The target is a bacterial YdhG-like domain-containing protein.

Target sequence: MPKSAAKPGAPQKQPAKKPVNKKSGNKTQATSASVRAFIDAVADPAQRADAETILALMKAATGEEPAMWGPSIIGFGRYHYKYDSGREGEMCRIGFSPRKGQTVLYMIPGYEDVPDLMARLGKVKTGKSCLYIKKLADIDMAALRELIAQSLRVMDEKYPR

Starting minibinder: QNPEELFSGLFSPETIEKFIEFIRHRLQMIEIERDMGIDVTEPLEDIIKDLLAFFIRRLRRRRQ

In silico complex, binder last:
């Protein structure tokens, strides 16, 4: 067996210290930017009120203080991931982003495993981890609290603190 | 004589589950960045290297 084929499983990793994950898997690193300033700048008063509600829910569920992740995510907690290639990164355990016209929630486990919860939730659209909400008035808040708690339980199982 | 014993670890339920988790997580990170309007320009080559490394590590573990 030629030994030249026995490379480690991650031969294309960048040098040991990449400057700040700017290009390494995501740009959603925690920053020192002010969460309060970001929420206060939300122009629509109803969306700003929704943001305050989600902030309180996620803070209570995580016991963590919020931080800005990337340009627009208000995130709570932190987990580390590493692929077999050696590619690695960090992300908040849960977060949200008030955007023009809608608020996006980010729940890493996604929504495929909780179809009954999703059916109760109300007027939403979903991606893999993104949950798009026009306004919280359209949402069953008990279902949202359950969804947040379930997402965090899955995160605690997969990425113990 | 069948080489299936040599490759059985590659297709074990555990290996398949970890591969699915890797793919799912990678796609979720890409989605979040695209949702924020960040240009996700990671080279296809890097994604392919991640996939190859996953299988190469499984083959190496099987040989211990």
């Amino acid at each position: 067996m030629p030994k030249s084929a026995a490379k480690p499983g991650a031969p294309q990793k960048q040098p040991a210290k990449k400057p700040v994950n700017k290009k390494s898997g995501n740009k959603t690193q925690a920053t020192s930017a002010s969460v309060r300033a970001f929420i206060d700048a939300v122009a629509d008063p109803a969306q700003r009120a929704d943001a305050e509600t989600i902030l309180a829910l996620m803070k209570a569920a995580t016991g963590e203080e919020p931080a800005m992740w990337g340009p627009s995510i208000i995130g709570f907690g932190r987990y580390h991931y590493k692929y077999d290639s050696g590619r690695e990164g960090e992300m908040c355990r849960i977060g949200f982003s008030p955007r023009k016209g809608q608020t996006v929630l980010y729940m890493i486990p996604g929504y495929e495993d909780v179809p009954d919860l999703m059916a109760r939730l109300g007027k939403v659209k979903t991606g893999k981890s993104c949950l798009y909400i026009k306004k919280l008035a359209d949402i069953d808040m008990a279902a949202l609290r359950e969804l947040i708690a379930q997402s965090l339980r899955v995160m605690d199982e997969k990425y113990p603190r | 004589q069948n080489p299936e014993e040599l490759f059985s670890g590659l297709f074990s339920p555990e290996t398949i589950e970890k591969f699915i988790e890797f793919i799912r997580h990678r796609l979720q990170m890409i989605e979040i960045e695209r949702d924020m309007g960040i240009d996700v320009t990671e080279p296809l080559e890097d994604i392919i290297k991640d996939l190859l490394a996953f299988f190469i590590r499984r083959l190496r573990r099987r040989r211990q």

All structures and binding outcomes here are predictions, not measurements.

## Design 1: D50Y, A53L, R57K

In binder helix 3, Asp50 and Ala53 contact target Ser85, while Asp50 and Arg57 form salt bridges with target Arg87 and Asp84, respectively. With these substitutions, the binder is predicted to underperform the starting design, which remains the reference. No reliable pose emerges; lost charge or added bulk could be responsible.

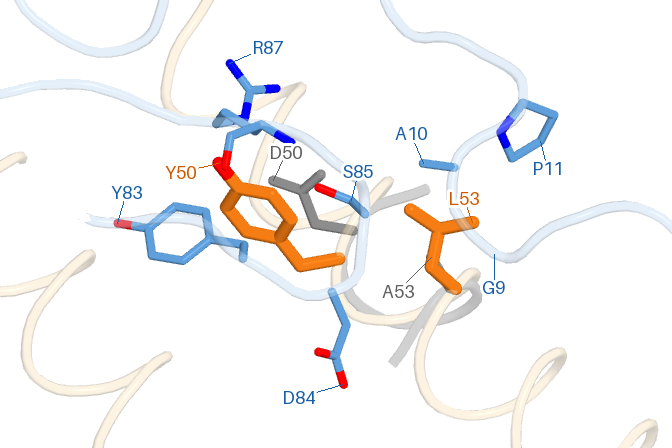
D50Y and A53L overlaid on the reference pose near target Asp84, Ser85 and Arg87, with old side chains gray, new ones orange and target residues blue. Here and below, any dashes link polar atoms that lie close in one sampled model; a bond that most other predictions lack is treated as absent in the text.

## Design 2: R24Y, R26H, I32R

In binder helix 2, Arg24 bonds to target Pro109 and Glu112, Arg26 rests on target Tyr83, and Ile32 on target Tyr106 and Ser129. One would expect this variant to bind far more weakly than the reference. Its placement is uncertain. Putting a charge at a hydrophobic packing position is one possible cause.

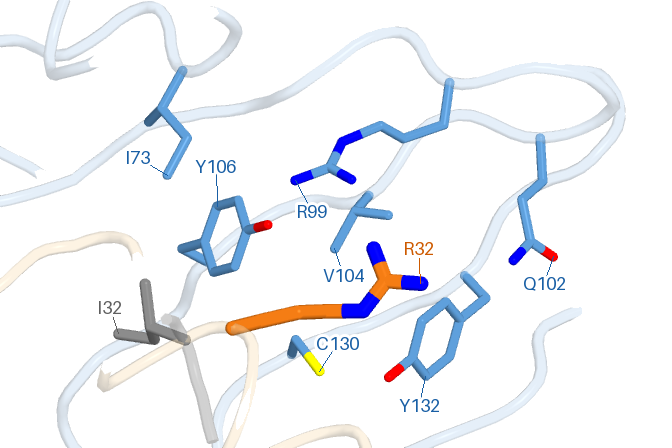
I32R with target Ile73, Arg99 and Tyr106.

## Design 3: D50E

Binder Asp50 hydrogen-bonds to target Ser85 and pairs with Arg87. With glutamate, predicted binding is about equal to that of the reference, which stays. Both bonds survive, suggesting that either carboxylate can reach.

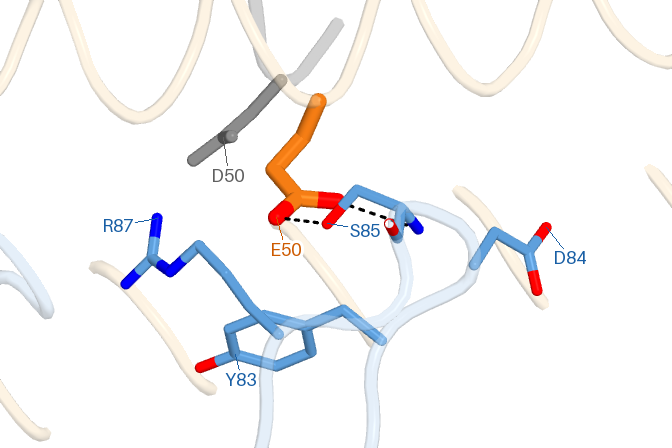
D50E near target Ser85 and Arg87, with the old binder overlaid on the new pose.

## Design 4: M29P

Binder Met29 packs against target Tyr81 and Met91. With M29P, the modelled binder appears to underperform the reference and has no dependable pose. Proline probably sacrifices hydrophobic reach and disturbs helix 2.

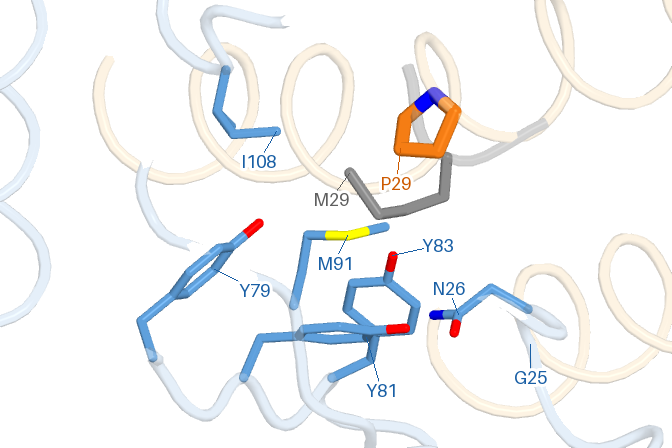
M29P overlaid on the reference pose near target Tyr81 and Met91.

## Design 5: R24S, E33D, D46E

Binder Arg24 bonds to target Pro109 and Glu112, Glu33 contacts target Asn26 and the Lys27 backbone, and Asp46 pairs with target Arg87. One would expect this variant to bind more tightly, and it becomes the reference.

Binder Asp33 adds hydrogen bonds to the backbone and side chain of target Thr28, Glu46 keeps the salt bridge, and Ser24 only grazes target Lys128. The shorter acid at 33 may fit the target loop better, although the substitutions are not separated here.

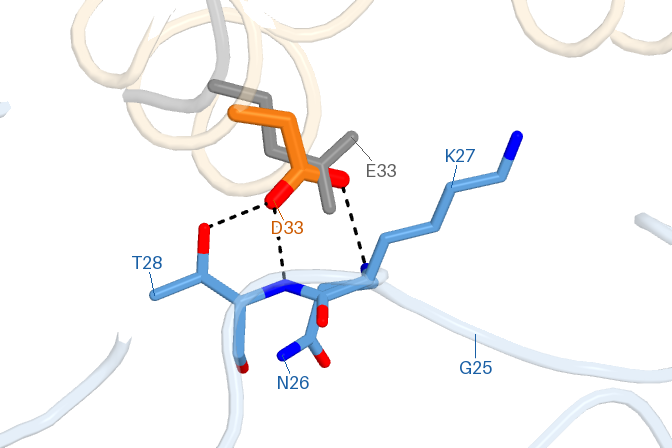
E33D with target Asn26, Lys27 and Thr28.

## Design 6: Q28H, D33S, P43Q

Binder Gln28 hydrogen-bonds to the backbone of target Ile108, Asp33 holds the target's Asn26–Thr28 loop, and Pro43 has no steady partner. The predicted interface is poorer than that of the reference. His28 keeps its bond and adds one to target Ser129, and Gln43 touches target Gly25. Ser33, however, loses the loop hydrogen bonds, which may outweigh these additions.

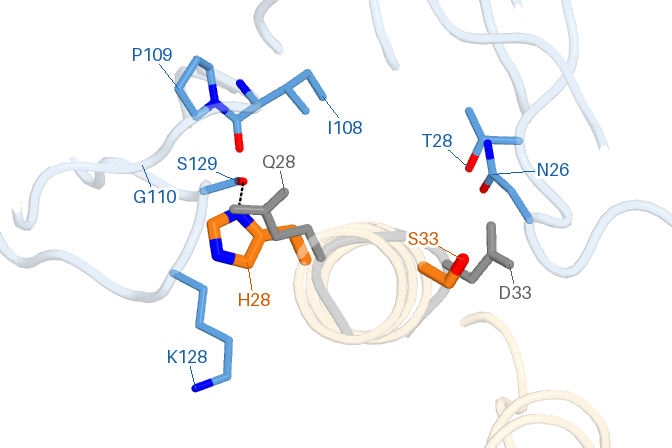
Q28H and D33S with target Thr28, Ile108 and Ser129.

## Design 7: D33E

Binder Asp33 hydrogen-bonds to target Lys27 and Thr28. With the original glutamate restored, the binder is predicted to fall far below the reference, and no reliable pose is found. Since charge is unchanged, side-chain length probably matters. The starting design does dock with Glu33, so the penalty may depend on the accompanying Ser24 and Glu46.

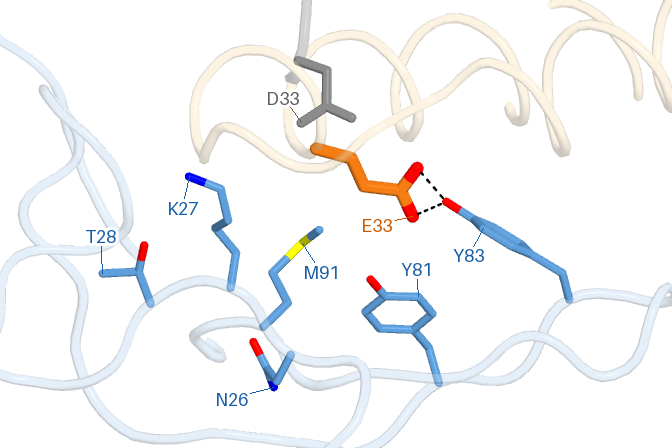
D33E with target Asn26, Lys27 and Thr28.

## Design 8: F22L, D33L, M36Q

Binder Phe22 lies against target Tyr83 and Asp84, Asp33 bonds to the Asn26–Thr28 loop, and Met36 covers target Pro71 and Ile73. One would expect this variant to bind more weakly than the reference. Gln36 keeps its packing and bonds to target Thr28, but Leu22 loses Tyr83 and Leu33 cannot replace aspartate's hydrogen bonds. Either loss could explain the decline.

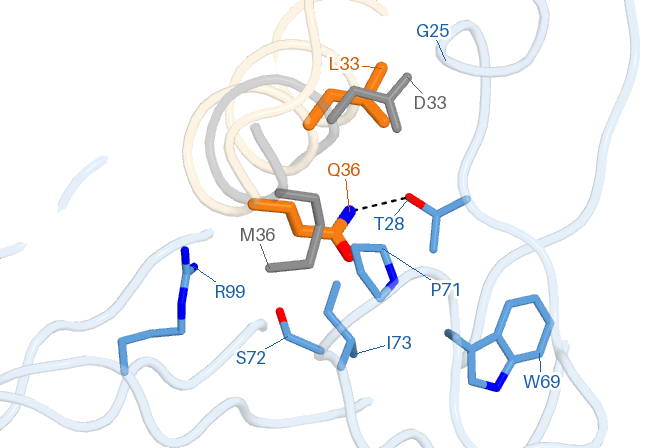
M36Q and D33L with target Thr28, Pro71 and Ile73.

## Design 9: K18E, D33E, E46K

Binder Lys18 and Glu46 pair with target Asp84 and Arg87, respectively, while Asp33 holds target Lys27 and Thr28. Predicted binding is far weaker than for the reference, with no trustworthy pose. Both charge reversals could cause repulsion, but D33E alone already brings a large drop.

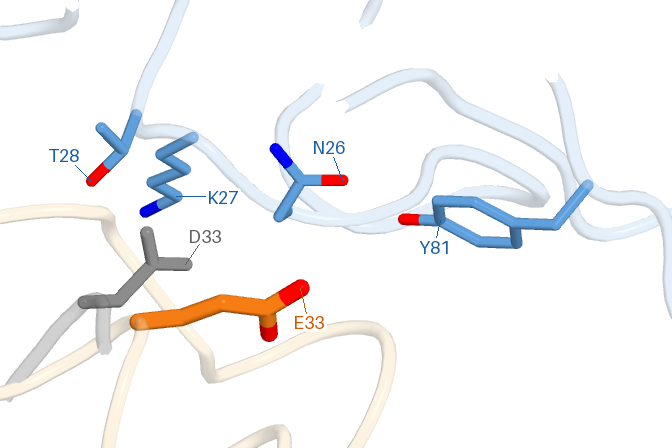
D33E overlaid on the reference pose near target Asn26, Lys27 and Thr28.

## Design 10: H25Y, Q28Y, D33T

Binder His25 nestles among target Tyr79, Tyr81 and Tyr83, hydrogen-bonding to Tyr79 and Tyr83. Gln28 bonds to target Ile108, and Asp33 to target Lys27 and Thr28. With these substitutions, the modelled binder appears to underperform the reference by a wide margin. Its pose is unresolved; the larger rings may crowd the site, and threonine may not reproduce aspartate's bonds.

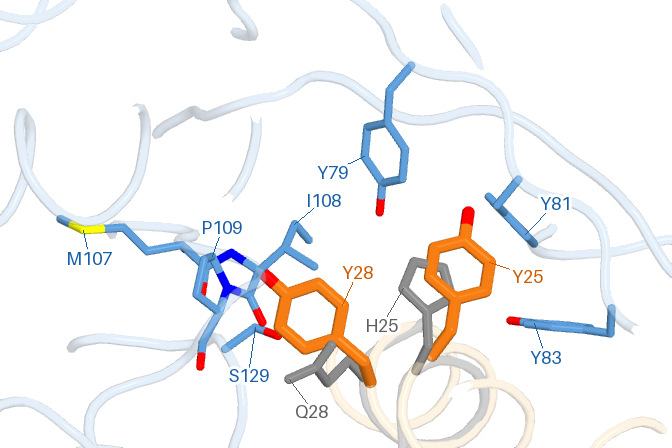
H25Y and Q28Y overlaid on the reference pose near target Tyr79, Tyr81, Tyr83 and Ile108.

## Design 11: S24T, D35A, D39N

Binder Ser24 and Asp39 only brush target Lys128 and Lys27, respectively, whereas Asp35 pairs with target Arg99 and hydrogen-bonds to Tyr106. One would expect this variant to bind more weakly than the reference. Thr24 remains marginal, Asn39 has no steady contact, and Ala35 keeps only a backbone bond to Arg99. Removing the carboxylate at 35 is the likeliest cause.

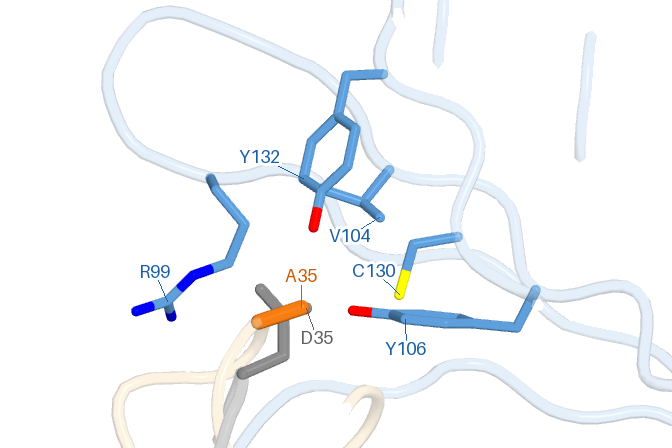
D35A with target Arg99 and Tyr106.

## Design 12: I38Y

Ile38, in the binder loop following helix 2, touches target Lys27. With tyrosine, the predicted interface is about as good as that of the reference, which stays. The ring also reaches target Thr28, and binder Asp39 gains a backbone bond to Lys27. Binder Lys18 and Phe22 lose target Asp84, perhaps offsetting those gains.

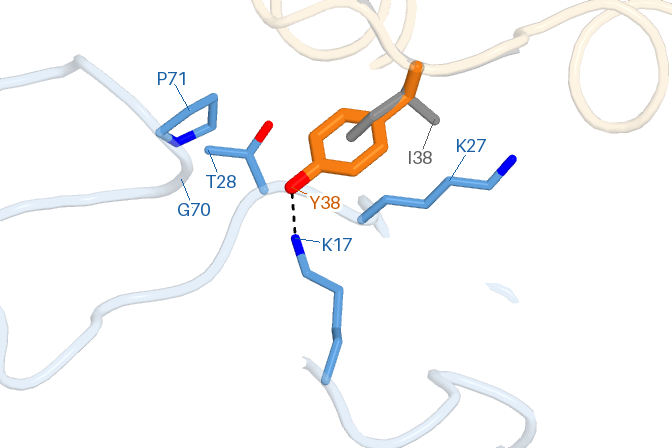
I38Y with target Lys27, Thr28 and Pro71.

## Design 13: M36Q, I38Y, K49E

Binder Met36 packs on target Pro71 and Ile73, Ile38 touches target Lys27, and Lys49 has no steady partner. With these substitutions, the binder is predicted to outbind the reference, and all three are carried forward.

Gln36 preserves the packing and adds hydrogen bonds to target Ser72, Tyr38 spans target Lys27, Thr28 and Pro71, and Glu49 pairs with target Arg87. Because I38Y alone is neutral, the gain probably needs Gln36, Glu49 or both. Gln36 also appears in the poorer design 8, so it guarantees nothing by itself.

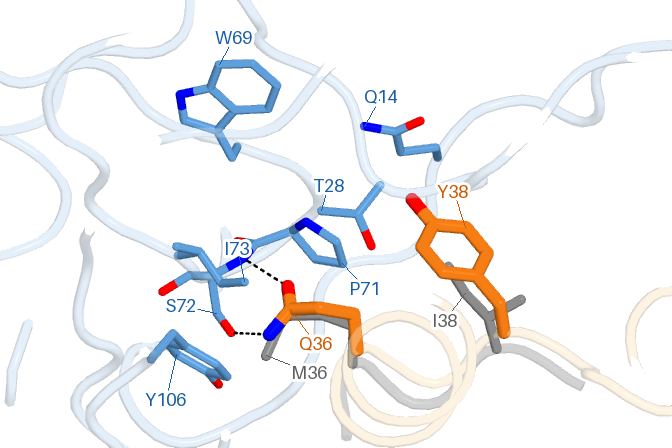
M36Q and I38Y with target Thr28, Pro71, Ser72 and Ile73.

## Design 14: E21D, R26P, Q28M

Binder Glu21 grazes target Lys158, Arg26 packs on target Tyr83 and bonds to it through its own backbone, and Gln28 bonds to target Ile108. One would expect this variant to bind more weakly than the reference. Asp21 makes no steady contact, while Pro26 and Met28 keep their packing but lose the hydrogen bonds. Those losses, or proline's strain on the helix, may be responsible.

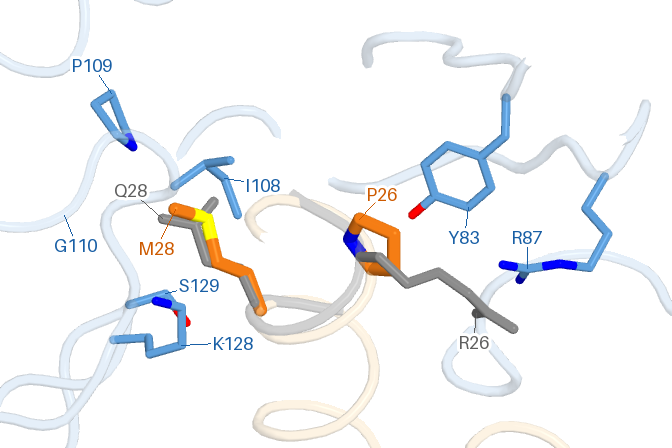
Q28M and R26P with target Tyr83, Ile108 and Ser129.

## Design 15: E21F, A53T, R58N

Binder Glu21 lies at the edge of target Lys158, Ala53 touches target Ser85, and Arg58 pairs with target Asp84. Predicted binding roughly equals that of the reference, which is kept. Phe21 packs on target Tyr83, Thr53 retains Ser85, and Asn58 hydrogen-bonds to Asp84. Binder Lys18 regains its salt bridge to Asp84, possibly compensating for the one lost.

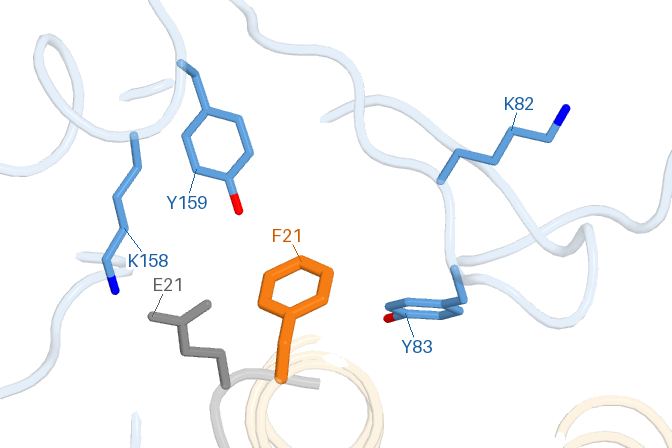
E21F with target Tyr83, Lys158 and Tyr159.

## Design 16: L27E

Binder Leu27, in helix 2, rests against target Lys128. With L27E, the modelled binder appears to outbind the reference and replaces it. Glutamate keeps the packing and adds a salt bridge, probably suiting both the hydrocarbon stem and the charged tip of lysine. Elsewhere, binder Ile32 gains contact with target Thr28, and Glu49 with target Lys23.

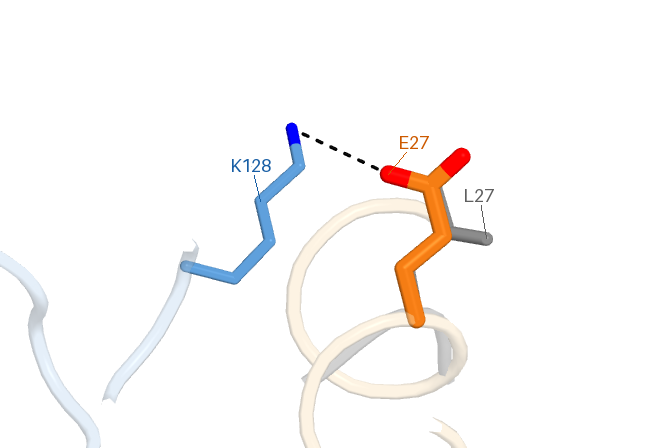
L27E with target Lys128.

## Design 17: P43L

Binder Pro43 makes no steady target contact. One would expect the leucine variant to bind more weakly than the reference. Leu43 touches target Lys27, but the new Ile32 and Glu49 contacts of design 16 disappear. Proline may help by shaping the binder's backbone, although the contacts alone do not establish this.

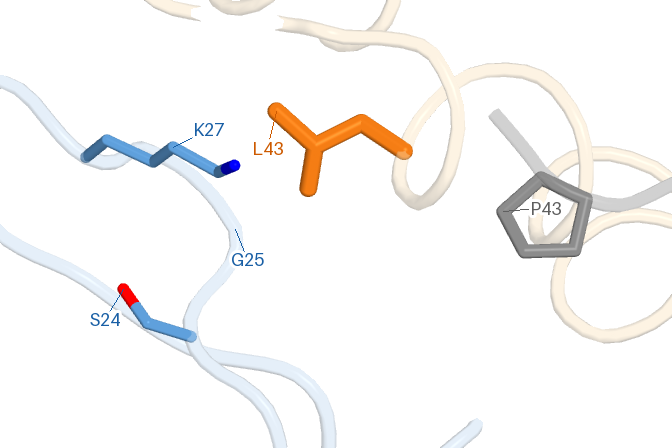
P43L near target Gly25 and Lys27, with the old binder overlaid on the new pose.

## What the target wants

The best is design 16, carrying R24S, L27E, E33D, M36Q, I38Y, D46E and K49E. It is predicted to bind far better than the starting design, with a confidently modelled interface.

Final sequence: QNPEELFSGLFSPETIEKFIEFISHREQMIEIDRDQGYDVTEPLEEIIEDLLAFFIRRLRRRRQ

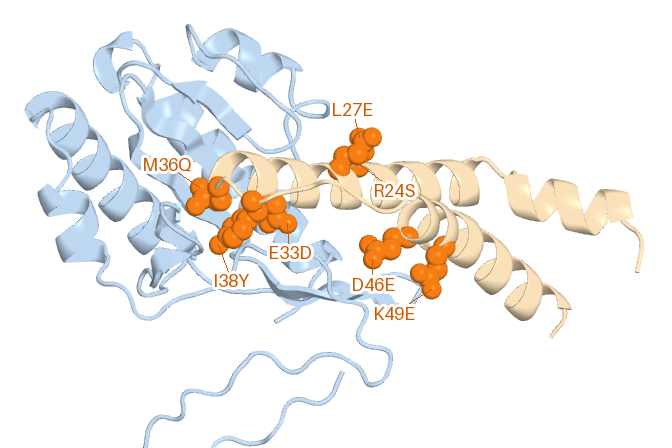
The final complex, with the target pale blue, the binder pale orange and substituted side chains as orange spheres.

Binder helix 2 carries most of the interface. The predictions favor Phe22, His25 and Met29 against the target's tyrosine cluster, hydrophobic Ile32 beside target Met91, and hydrogen-bonding glutamines at 28 and 36, facing target Ile108 and Ser72. The best-supported choices are aspartate at 33 for the target's Asn26–Thr28 loop and glutamate at 27 for target Lys128. Binder Glu31, never varied, bonds to the target backbone from Lys128 to Cys130.

Elsewhere the predictions favor complementary charge: binder Asp35 against target Arg99, acids at 46, 49 and 50 around target Arg87, and Arg57 against target Asp84. Binder positions 21, 38, 53 and 58 seem more permissive.

The models argue against lengthening Asp33, introducing proline into helix 2 and replacing Pro43 with leucine. Less certainly, because these changes come in groups, they disfavor large rings at 25 and 28, arginine at 32, and removing or reversing paired charges other than those at 24 and 58.